# An antibody Fv on a bacterial DUF2442 domain-containing protein

Target, DUF2442 domain-containing protein: MRIAELHPQPDWVLSIVSEDGRVGRFDVTPYLEYEAFEELRDHGEFIKVINGGYFVEWECGADLSADTIEAQWKVVGKAEQQNTV

Starting design, heavy chain (HC) and light chain (LC): VH: EVQLVESGGALVQPGRSLRLSCAASGFSFSVSAMHWVRQAPGKGLEWVSGINNDGSKTGYADSVKGRFTISRDNAKNSLYLQVNSLRAEDTALYYCVKGGFIGPDESDSFFYTNYWGQGTLVTVSS VL: DIVMTQFPLSLPVTPGEPASISCRSSQSLLDSDGYNYLDWYLQKPGQSPQLLIYLASYRASGVPDRFSGSGSGTDFTLKISRVEAEDVGVYYCMQSLTPRTFGQGTRLEIK

A model of the two together, with the target as the first chain:
């Protein structure tokens, strides 16, 4: 999966648009117990996530592959293209 | 911030052609369906044409079929409408419209909002 | 094409009072996926249209909760629980089940 859009949410969720037009949510909360992700318990640090296309990363060194995200995310929608033409 | 900037509208004689453009920014253009919607002066809204994310599917209102061609260039984040054989009834403000995402969840409702540009005016007058 | 019919076409309201706009389609907008493919737009004076409601009942981002949509099949309603001065403009329903068509518009004005 390649990530087209990345939007951090107040509840430690990443709202994601994939390049193929799927829209979904990925819950980062289970990762906050790991040492690499501890700094993200501060929501101000969590919202500084960077879209790497095939991964997401934070300045503190935490990262997640797009494949890991795709395996666990909840797809909630799709782009309009199937219904517009 | 989503921005859509239309251009290419002009005053032209009947039978002439124009190419309308829309420059997009602030969102992932290549994953979004795009539309042209027009509004004649003092009148309501009329959907004109739509195009899916990769341009493989297009649609047209019956009033413009065979005369108008929608296209996109995803490398340039640009949407186009070639408007040929213009008639007086084509006089309108032409809006570029970003399609949204379809799904029921209001917690991510900003994904499901479409956005409209300011429009570009086409006037067809003899 | 699916014909969209709005009523009323003109709606004078007093600020603070409720308003209701109806939209009827010539064919059912309920798809096999269980959704009604009907949207509501507001065009404020001198502005581009903005989406208010999608899939009959879901509010678009940033739309106040005084706006609500309801209905299914062929009959749909937009309600404003308490009209404010900034709600003035023309309201359109639109179907997206087939090539899109709009209603004629309802002009909401303060009386």
């Amino acid at each position: 999966m390649r990530i087209a859009e990345l939007h951090p949410q107040p509840d430690w969720v990443l709202s994601i648009v994939s390049e193929d037009g799927r829209v979904g949510r990925f819950d980062v909360t289970p990762y906050l117990e790991y040492e690499a992700f501890e700094e993200l318990r501060d929501h101000g640090e969590f919202i500084k996530v960077i879209n790497g296309g095939y991964f997401v990363e934070w300045e503190c060194g935490a990262d997640l592959s797009a494949d890991t995200i795709e395996a666990q995310w909840k797809v909630v929608g799709k782009a309009e293209q199937q219904n517009t033409v | 911030e989503v921005q859509l900037v239309e251009s290419g509208g002009a005053l032209v004689q009947p039978g002439r052609s124009l190419r309308l453009s829309c420059a997009a920014s602030g969102f992932s253009f290549s994953v979004s369906a795009m539309h042209w919607v027009r509004q004649a002066p003092g009148k309501g809204l009329e959907w004109v044409s739509g195009i899916n994310n990769d341009g493989s599917k297009t649609g047209y209102a019956d009033s413009v079929k065979g005369r108008f061609t929608i296209s996109r260039d995803n490398a340039k984040n640009s949407l186009y409408l070639q408007v040929n054989s213009l008639r007086a009834e084509d006089t309108a403000l032409y809006y570029c419209v970003k399609g949204g995402f379809i799904g029921p969840d209001e917690s991510d409702s900003f994904f499901y909002t479409n956005y409209w540009g300011q429009g570009t005016l086409v006037t067809v007058s003899s | 094409d699916i014909v969209m019919t709005q009523f009323p076409l003109s709606l004078p309201v007093t600020p603070g009072e409720p308003a209701s706009i109806s939209c009827r389609s010539s064919q059912s907008l309920l798809d096999s996926d269980g959704y009604n493919y009907l949207d509501w737009y507001l065009q404020k004076p001198g502005q581009s249209p903005q989406l208010l409601i999608y899939l009959a009942s879901y509010r678009a981002s940033g739309v106040p909760d005084r706006f609500s949509g309801s209905g299914s099949g062929t009959d749909f309603t937009l309600k404003i629980s308490r009209v404010e001065a900034e709600d003035v403009g023309v309201y359109y329903c639109m179907q997206s089940l087939t090539p899109r068509t709009f209603g004629q518009g309802t002009r909401l004005e303060i009386k």

## The site on the target

Residues are counted sequentially along each chain; those without an HC or LC tag belong to the target. The site combines strands around Ala4-His7, Ser15-Val17, Val23-Arg25 and Val76-Ala79 with loop residues near Glu19 and Glu80. In the starting model, CDR-H1 lies along Ala4, Glu5, Val17 and Glu19, while CDR-H3 crosses the strands, with HC Asp105 and HC Asp108 facing Arg25. LC Arg100 forms a salt bridge with Glu80. Structures and outcomes alike are computed: each effect is an interface score from a structure prediction model, with no experimental confirmation.

## CDR-H1 and CDR-H2 at the loop residues

The first step makes the mutation HC p.Val31Tyr in CDR-H1. It is disfavored by the calculation, and the baseline stays. Val31 rests against Val17 and Glu19, whereas the model cannot place Tyr31 reliably. The larger, more polar side chain probably suits this spot less well than compact valine.

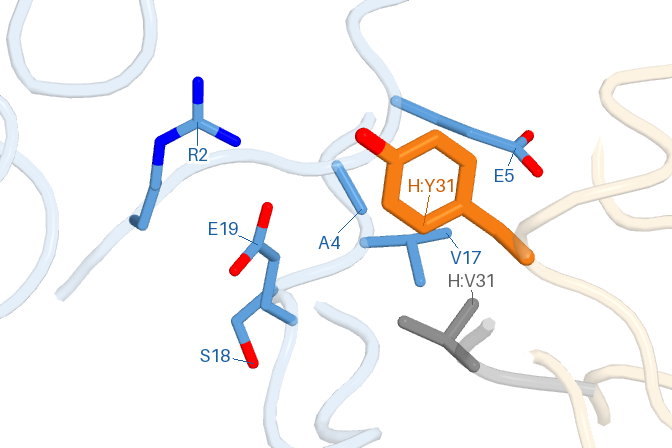
Close-up of HC p.Val31Tyr, with the old side chain gray, the new one orange and target residues including Val17 and Glu19 blue. Dashes in these pictures mark polar contacts in a single prediction; the text counts only contacts that most of the models share.

The next step turns to CDR-H2 with HC p.Asn52Ser. Predicted affinity is essentially unchanged, so the baseline is kept. Asn52 only grazes Gln81 and Val85, and Ser52 only grazes Gln81. With so little contact at stake, the side chain probably matters little here in this pose. HC Asp105 also gains contact with Val76.

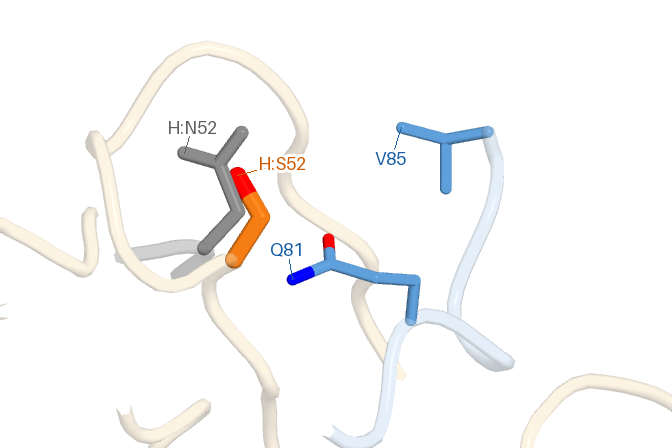
Close-up of HC p.Asn52Ser, with target residues Gln81 and Val85.

## CDR-H3 along the target strand, with CDR-H1 beside it

Two CDR-H3 positions change together in HC p.Ile102Tyr + p.Pro104Tyr. The pair outperforms the baseline in silico and replaces it. Tyr102 keeps what Ile102 had: paired backbone hydrogen bonds with Lys78 and contact with Glu80. Pro104 has only slight contact with Val76, while Tyr104 pairs with it backbone to backbone. Proline lacks a backbone N-H, so its removal may permit this pairing, but the two mutations' shares remain unknown.

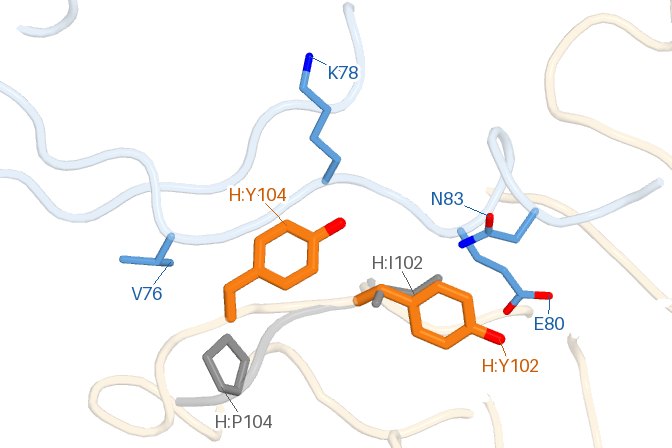
Close-up of HC p.Ile102Tyr + p.Pro104Tyr, with target residues Val76, Lys78, Glu80 and Asn83.

The following step joins CDR-H1 to CDR-H3 with HC p.Ser32Tyr + p.Gly103Val. The modelled interface improves by a wide margin, and both mutations enter the baseline. Ser32 has no steady target contact; Tyr32 hydrogen-bonds to Glu5 and lies against Glu5 and Ala79. Gly103 touches Val76 and Gly77 lightly, while Val103 sits firmly on Val76. HC Ala33 gains backbone pairing with Glu80, HC Val31 a backbone hydrogen bond to Gln81, and HC Asn52 a hydrogen bond to Gln82. Contacts from HC Val31 to Glu19 and HC Tyr102 to Glu80 disappear. Larger side chains plausibly fill space left by serine and glycine, though the gain cannot be divided between them.

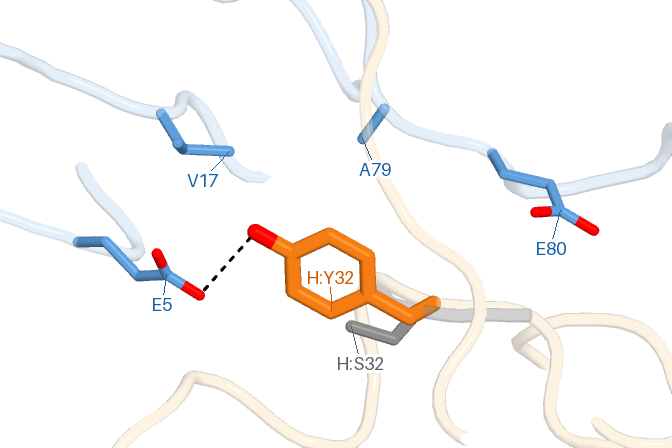
Close-up of HC p.Ser32Tyr + p.Gly103Val, with target residues Glu5, Val17, Ala79 and Glu80.

CDR-H3 changes again in HC p.Tyr104Asp + p.Phe111Leu. This pair underperforms badly in silico and is dropped. Tyr104 pairs with Val76 and covers Gly77 and Lys78; Asp104 keeps only faint contact with Val76 and Lys78. Phe111 rests on Ser15, Leu111 on Val23. Aspartate lacks tyrosine's ring, which may cost contact. However, the whole pose shifts, breaking the backbone bonds of HC Val31 and HC Ala33 while LC Asp33 gains a salt bridge with Lys78, so neither mutation can be blamed alone.

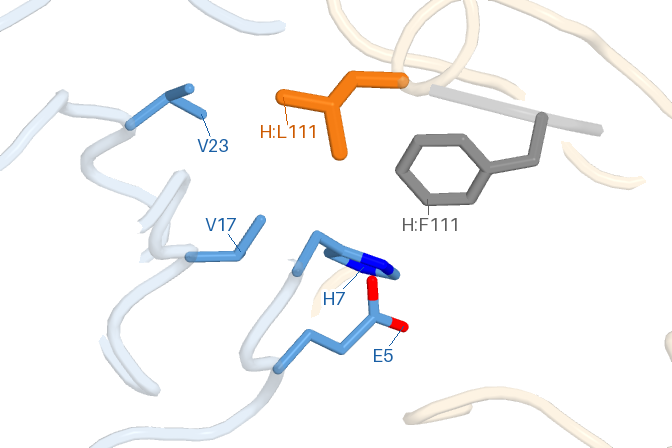
Close-up of HC p.Phe111Leu, with the old binder laid onto the new pose and target residues Glu5, His7, Val17 and Val23.

Tyrosine returns to position 31, now with a CDR-H3 partner: HC p.Val31Tyr + p.Ser107Tyr. Predicted affinity falls sharply, leaving the baseline as it was. Val31 had a backbone hydrogen bond to Gln81, and Ser107 a faint touch on Arg25. Neither new tyrosine settles into a reliable position. Bulk may again be the difficulty at 31; the effect at 107 is not isolated.

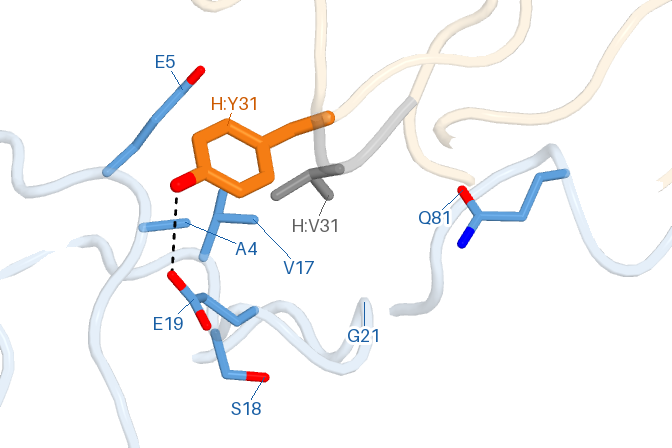
Close-up of HC p.Val31Tyr, with target residues including Glu5, Val17, Glu19 and Gln81.

## CDR-H1, CDR-H2 and the charged strand

Two CDR-H1 positions are altered in HC p.Ser28Met + p.Ala33Ser. The calculation disfavors the combination, and the baseline holds. Ser28 touches Ala4 and Glu5 and has a backbone hydrogen bond to Glu5; Met28 loses that bond and touches Ala4 and Glu19. Ala33's backbone pairing with Glu80 gives way to a hydrogen bond from the Ser33 side chain to the Glu80 backbone. HC Asn53 also loses its backbone pairing with Gln81. Methionine's nonpolar side chain is perhaps a poor match for the acidic residues here, but the two effects are not separated.

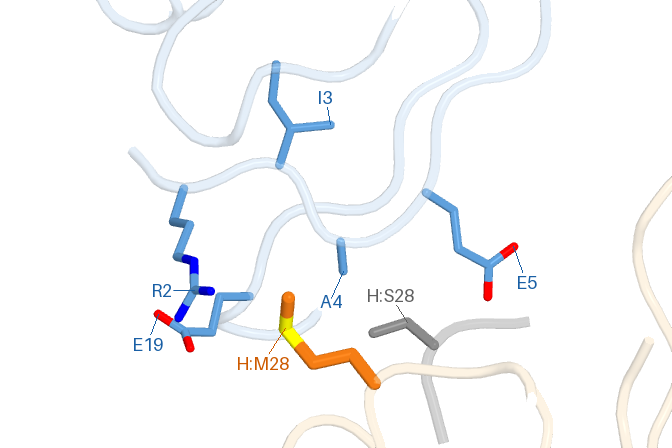
Close-up of HC p.Ser28Met, with target residues Arg2, Ile3, Ala4, Glu5 and Glu19.

Next, CDR-H2 and CDR-H3 change in HC p.Asn53Arg + p.Asp105Leu. The modelled interface deteriorates greatly, so neither is carried forward. Asn53 pairs with the Gln81 backbone; the Arg53 side chain instead hydrogen-bonds to the backbone of Glu19 and Asp20. Asp105, which in this baseline forms a salt bridge with Lys74, becomes a leucine that touches only Val76. Leucine cannot answer the lysine's charge, a likely part of the loss. Backbone bonds of HC Val31 and HC Ala33 vanish too.

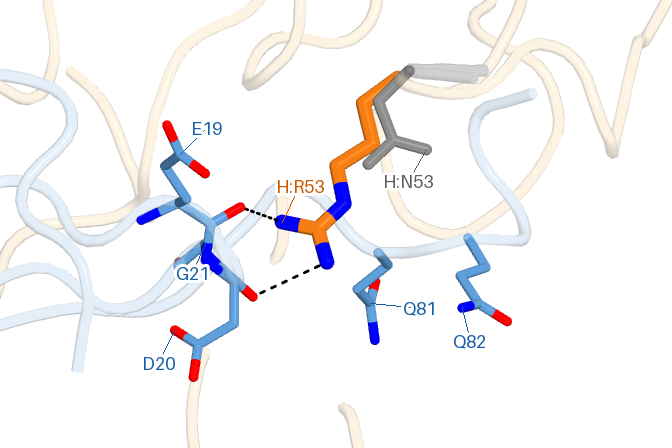
Close-up of HC p.Asn53Arg, with target residues Glu19, Asp20, Gly21, Gln81 and Gln82.

Position 32 is then tested alone with HC p.Tyr32His. Predicted affinity drops heavily, and Tyr32 remains. His32 keeps the hydrogen bond to Glu5 but loses the broader contact with Glu5 and Ala79. Its smaller ring probably covers less surface. In CDR-H2, HC Asn52 loses Gln82 and HC Asn53 loses its pairing with Gln81.

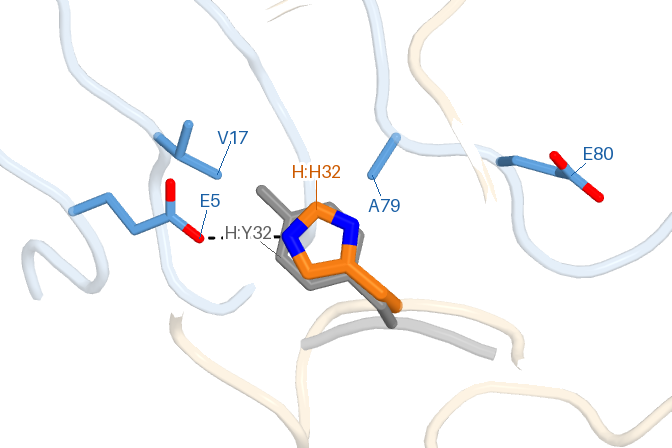
Close-up of HC p.Tyr32His, with target residues Glu5, Val17, Ala79 and Glu80.

The next step combines HC p.Gly50Leu in CDR-H2 with p.Phe110Trp in CDR-H3. It is strongly disfavored by the calculation, and the baseline stands. Position 50 has no steady target contact before or after. Phe110 covers His7, Ser15 and Val23; Trp110 covers His7, Gln9 and Ser15 and adds a hydrogen bond to Ser15. HC Asn52 loses its bond to Gln82, and HC Tyr112 its contact with His7. These modest changes do not explain so large a fall.

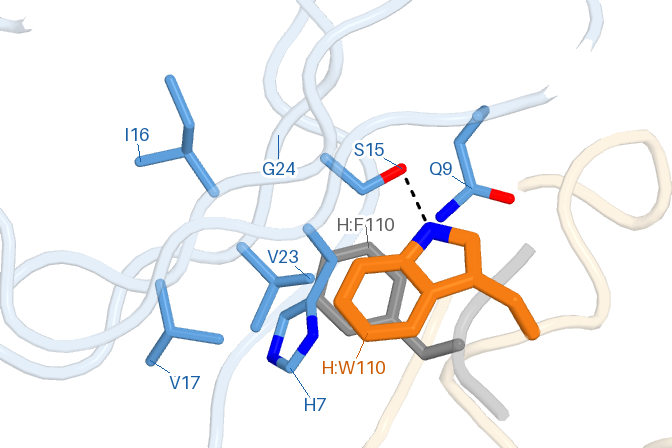
Close-up of HC p.Phe110Trp, with target residues including His7, Gln9, Ser15 and Val23.

## The two ends of CDR-H3 and the loop at Glu80

Near the start of CDR-H3 comes HC p.Phe101Asn. It outperforms the baseline in silico and becomes part of it. Phe101 touches Val23 and Ala79; Asn101 retains only Val23. Yet HC Tyr102 regains Glu80, and HC Phe111 reaches Ile16 and Gly24. The smaller asparagine may give its neighbours room, though HC Tyr32 loses contact with Glu5 and HC Tyr112 with His7.

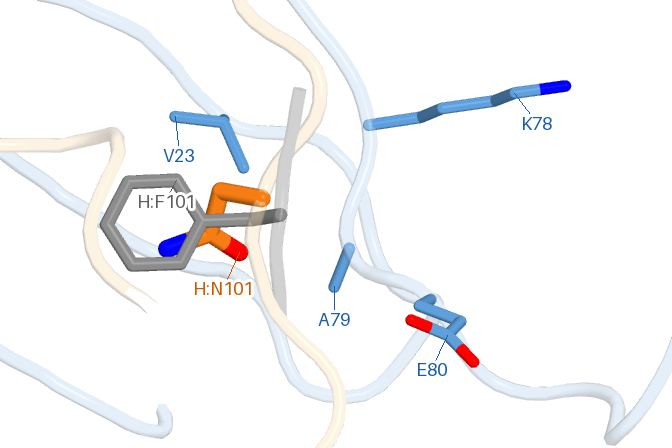
Close-up of HC p.Phe101Asn, with target residues Val23, Lys78, Ala79 and Glu80.

Both chains change in HC p.Gly99Leu + LC p.Pro99Gly. The modelled interface worsens greatly, and the pair is set aside. HC Gly99 merely brushes Glu80, while Leu99 presses against it. Beside it, HC Gly100 loses all its backbone hydrogen bonds with Glu80. LC Pro99 sits on Thr84, but Gly99 leaves only a trace of contact with Thr84 and Val85. Added bulk at HC 99 may disturb the neighbouring backbone, but the LC mutation could contribute as well.

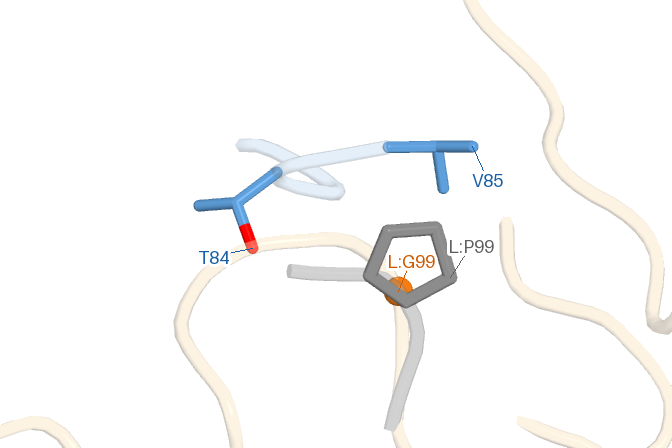
Close-up of LC p.Pro99Gly, with target residues Thr84 and Val85.

Back in CDR-H1, HC p.Ala33Tyr is tried alone. Predicted affinity falls by a wide margin; alanine stays. Tyr33 touches Glu80, Gln81, Gln82 and Val85, and its side chain hydrogen-bonds to the Gln82 backbone. But Ala33's backbone pairing with Glu80 is gone, as are backbone bonds from HC Val31 to Gln81 and HC Gly50 to Asn83. The large ring probably gains contact at the backbone's expense.

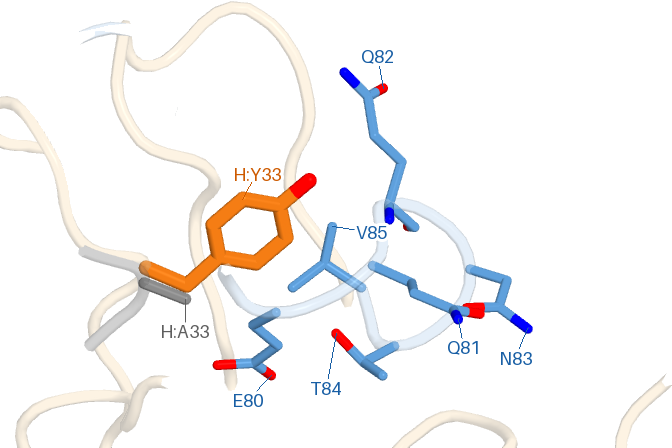
Close-up of HC p.Ala33Tyr, with target residues Glu80, Gln81, Gln82, Asn83, Thr84 and Val85.

Another isolated change follows at the neighbouring position, HC p.Tyr32Thr. It underperforms severely in silico, and the baseline is unchanged. Tyr32 now rests on Ala79; Thr32 only skims Glu80. Threonine has no ring to cover that surface, a probable cause. The salt bridge between HC Asp105 and Lys74 also disappears.

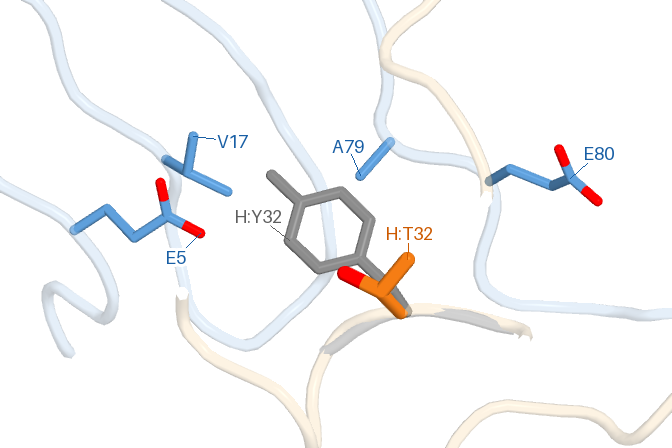
Close-up of HC p.Tyr32Thr, with target residues Glu5, Val17, Ala79 and Glu80.

Position 99 is revisited on its own with HC p.Gly99Trp. The calculation disfavors it, so glycine remains. Trp99 gains contact with Glu80, but HC Gly100 again loses its backbone bonds there, and HC Phe111 loses Ile16. A bulky side chain seems to cost more than its added contact returns.

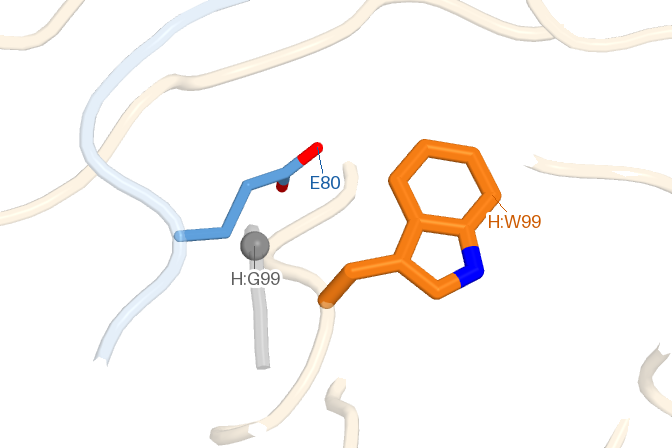
Close-up of HC p.Gly99Trp, with target residue Glu80.

The overall best is the baseline set by HC p.Phe101Asn. It also carries HC p.Ser32Tyr + p.Ile102Tyr + p.Gly103Val + p.Pro104Tyr, and its predicted affinity is far above the start.

Final design: VH: EVQLVESGGALVQPGRSLRLSCAASGFSFSVYAMHWVRQAPGKGLEWVSGINNDGSKTGYADSVKGRFTISRDNAKNSLYLQVNSLRAEDTALYYCVKGGNYVYDESDSFFYTNYWGQGTLVTVSS VL: DIVMTQFPLSLPVTPGEPASISCRSSQSLLDSDGYNYLDWYLQKPGQSPQLLIYLASYRASGVPDRFSGSGSGTDFTLKISRVEAEDVGVYYCMQSLTPRTFGQGTRLEIK

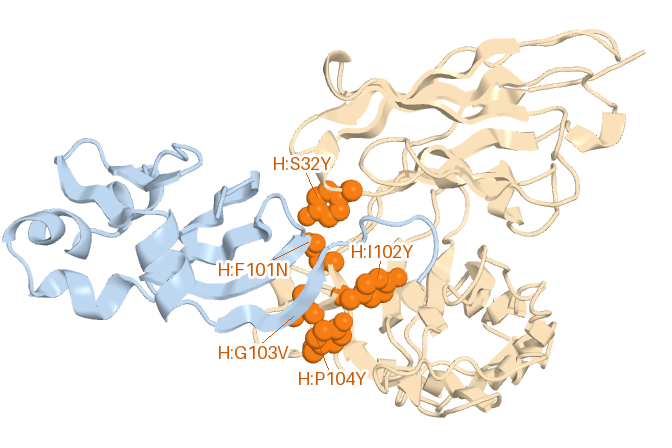
The whole final complex, with the target pale blue, the binder pale orange and the side chains that differ from the start shown as orange spheres.

## What this target wants from a binder

The predictions favor a binder that pairs its backbone with the target's strand and loop. HC Gly100 and HC Ala33 do this at Glu80, HC Tyr102 at Lys78, and HC Tyr104 at Val76. Small residues suit HC 33 and 99: tyrosine at 33 and tryptophan at 99 each fare worse alone. HC 32 wants tyrosine's broad ring over Ala79, since histidine and threonine both fall far behind. Valine is preferred to tyrosine at HC 31, and asparagine to phenylalanine at HC 101.

Charge should be matched: acids at HC 105 and 108 face Lys74 and Arg25, and LC Arg100 faces Glu80. Losing the acid at 105 is disfavored, though only tested alongside Asn53Arg. Phenylalanines at HC 110 and 111 cover the patch around His7, Ser15 and Val23; their replacements fared poorly, but always with a partner mutation. The main thing to avoid is bulk that adds contact while breaking backbone hydrogen bonds around Glu80.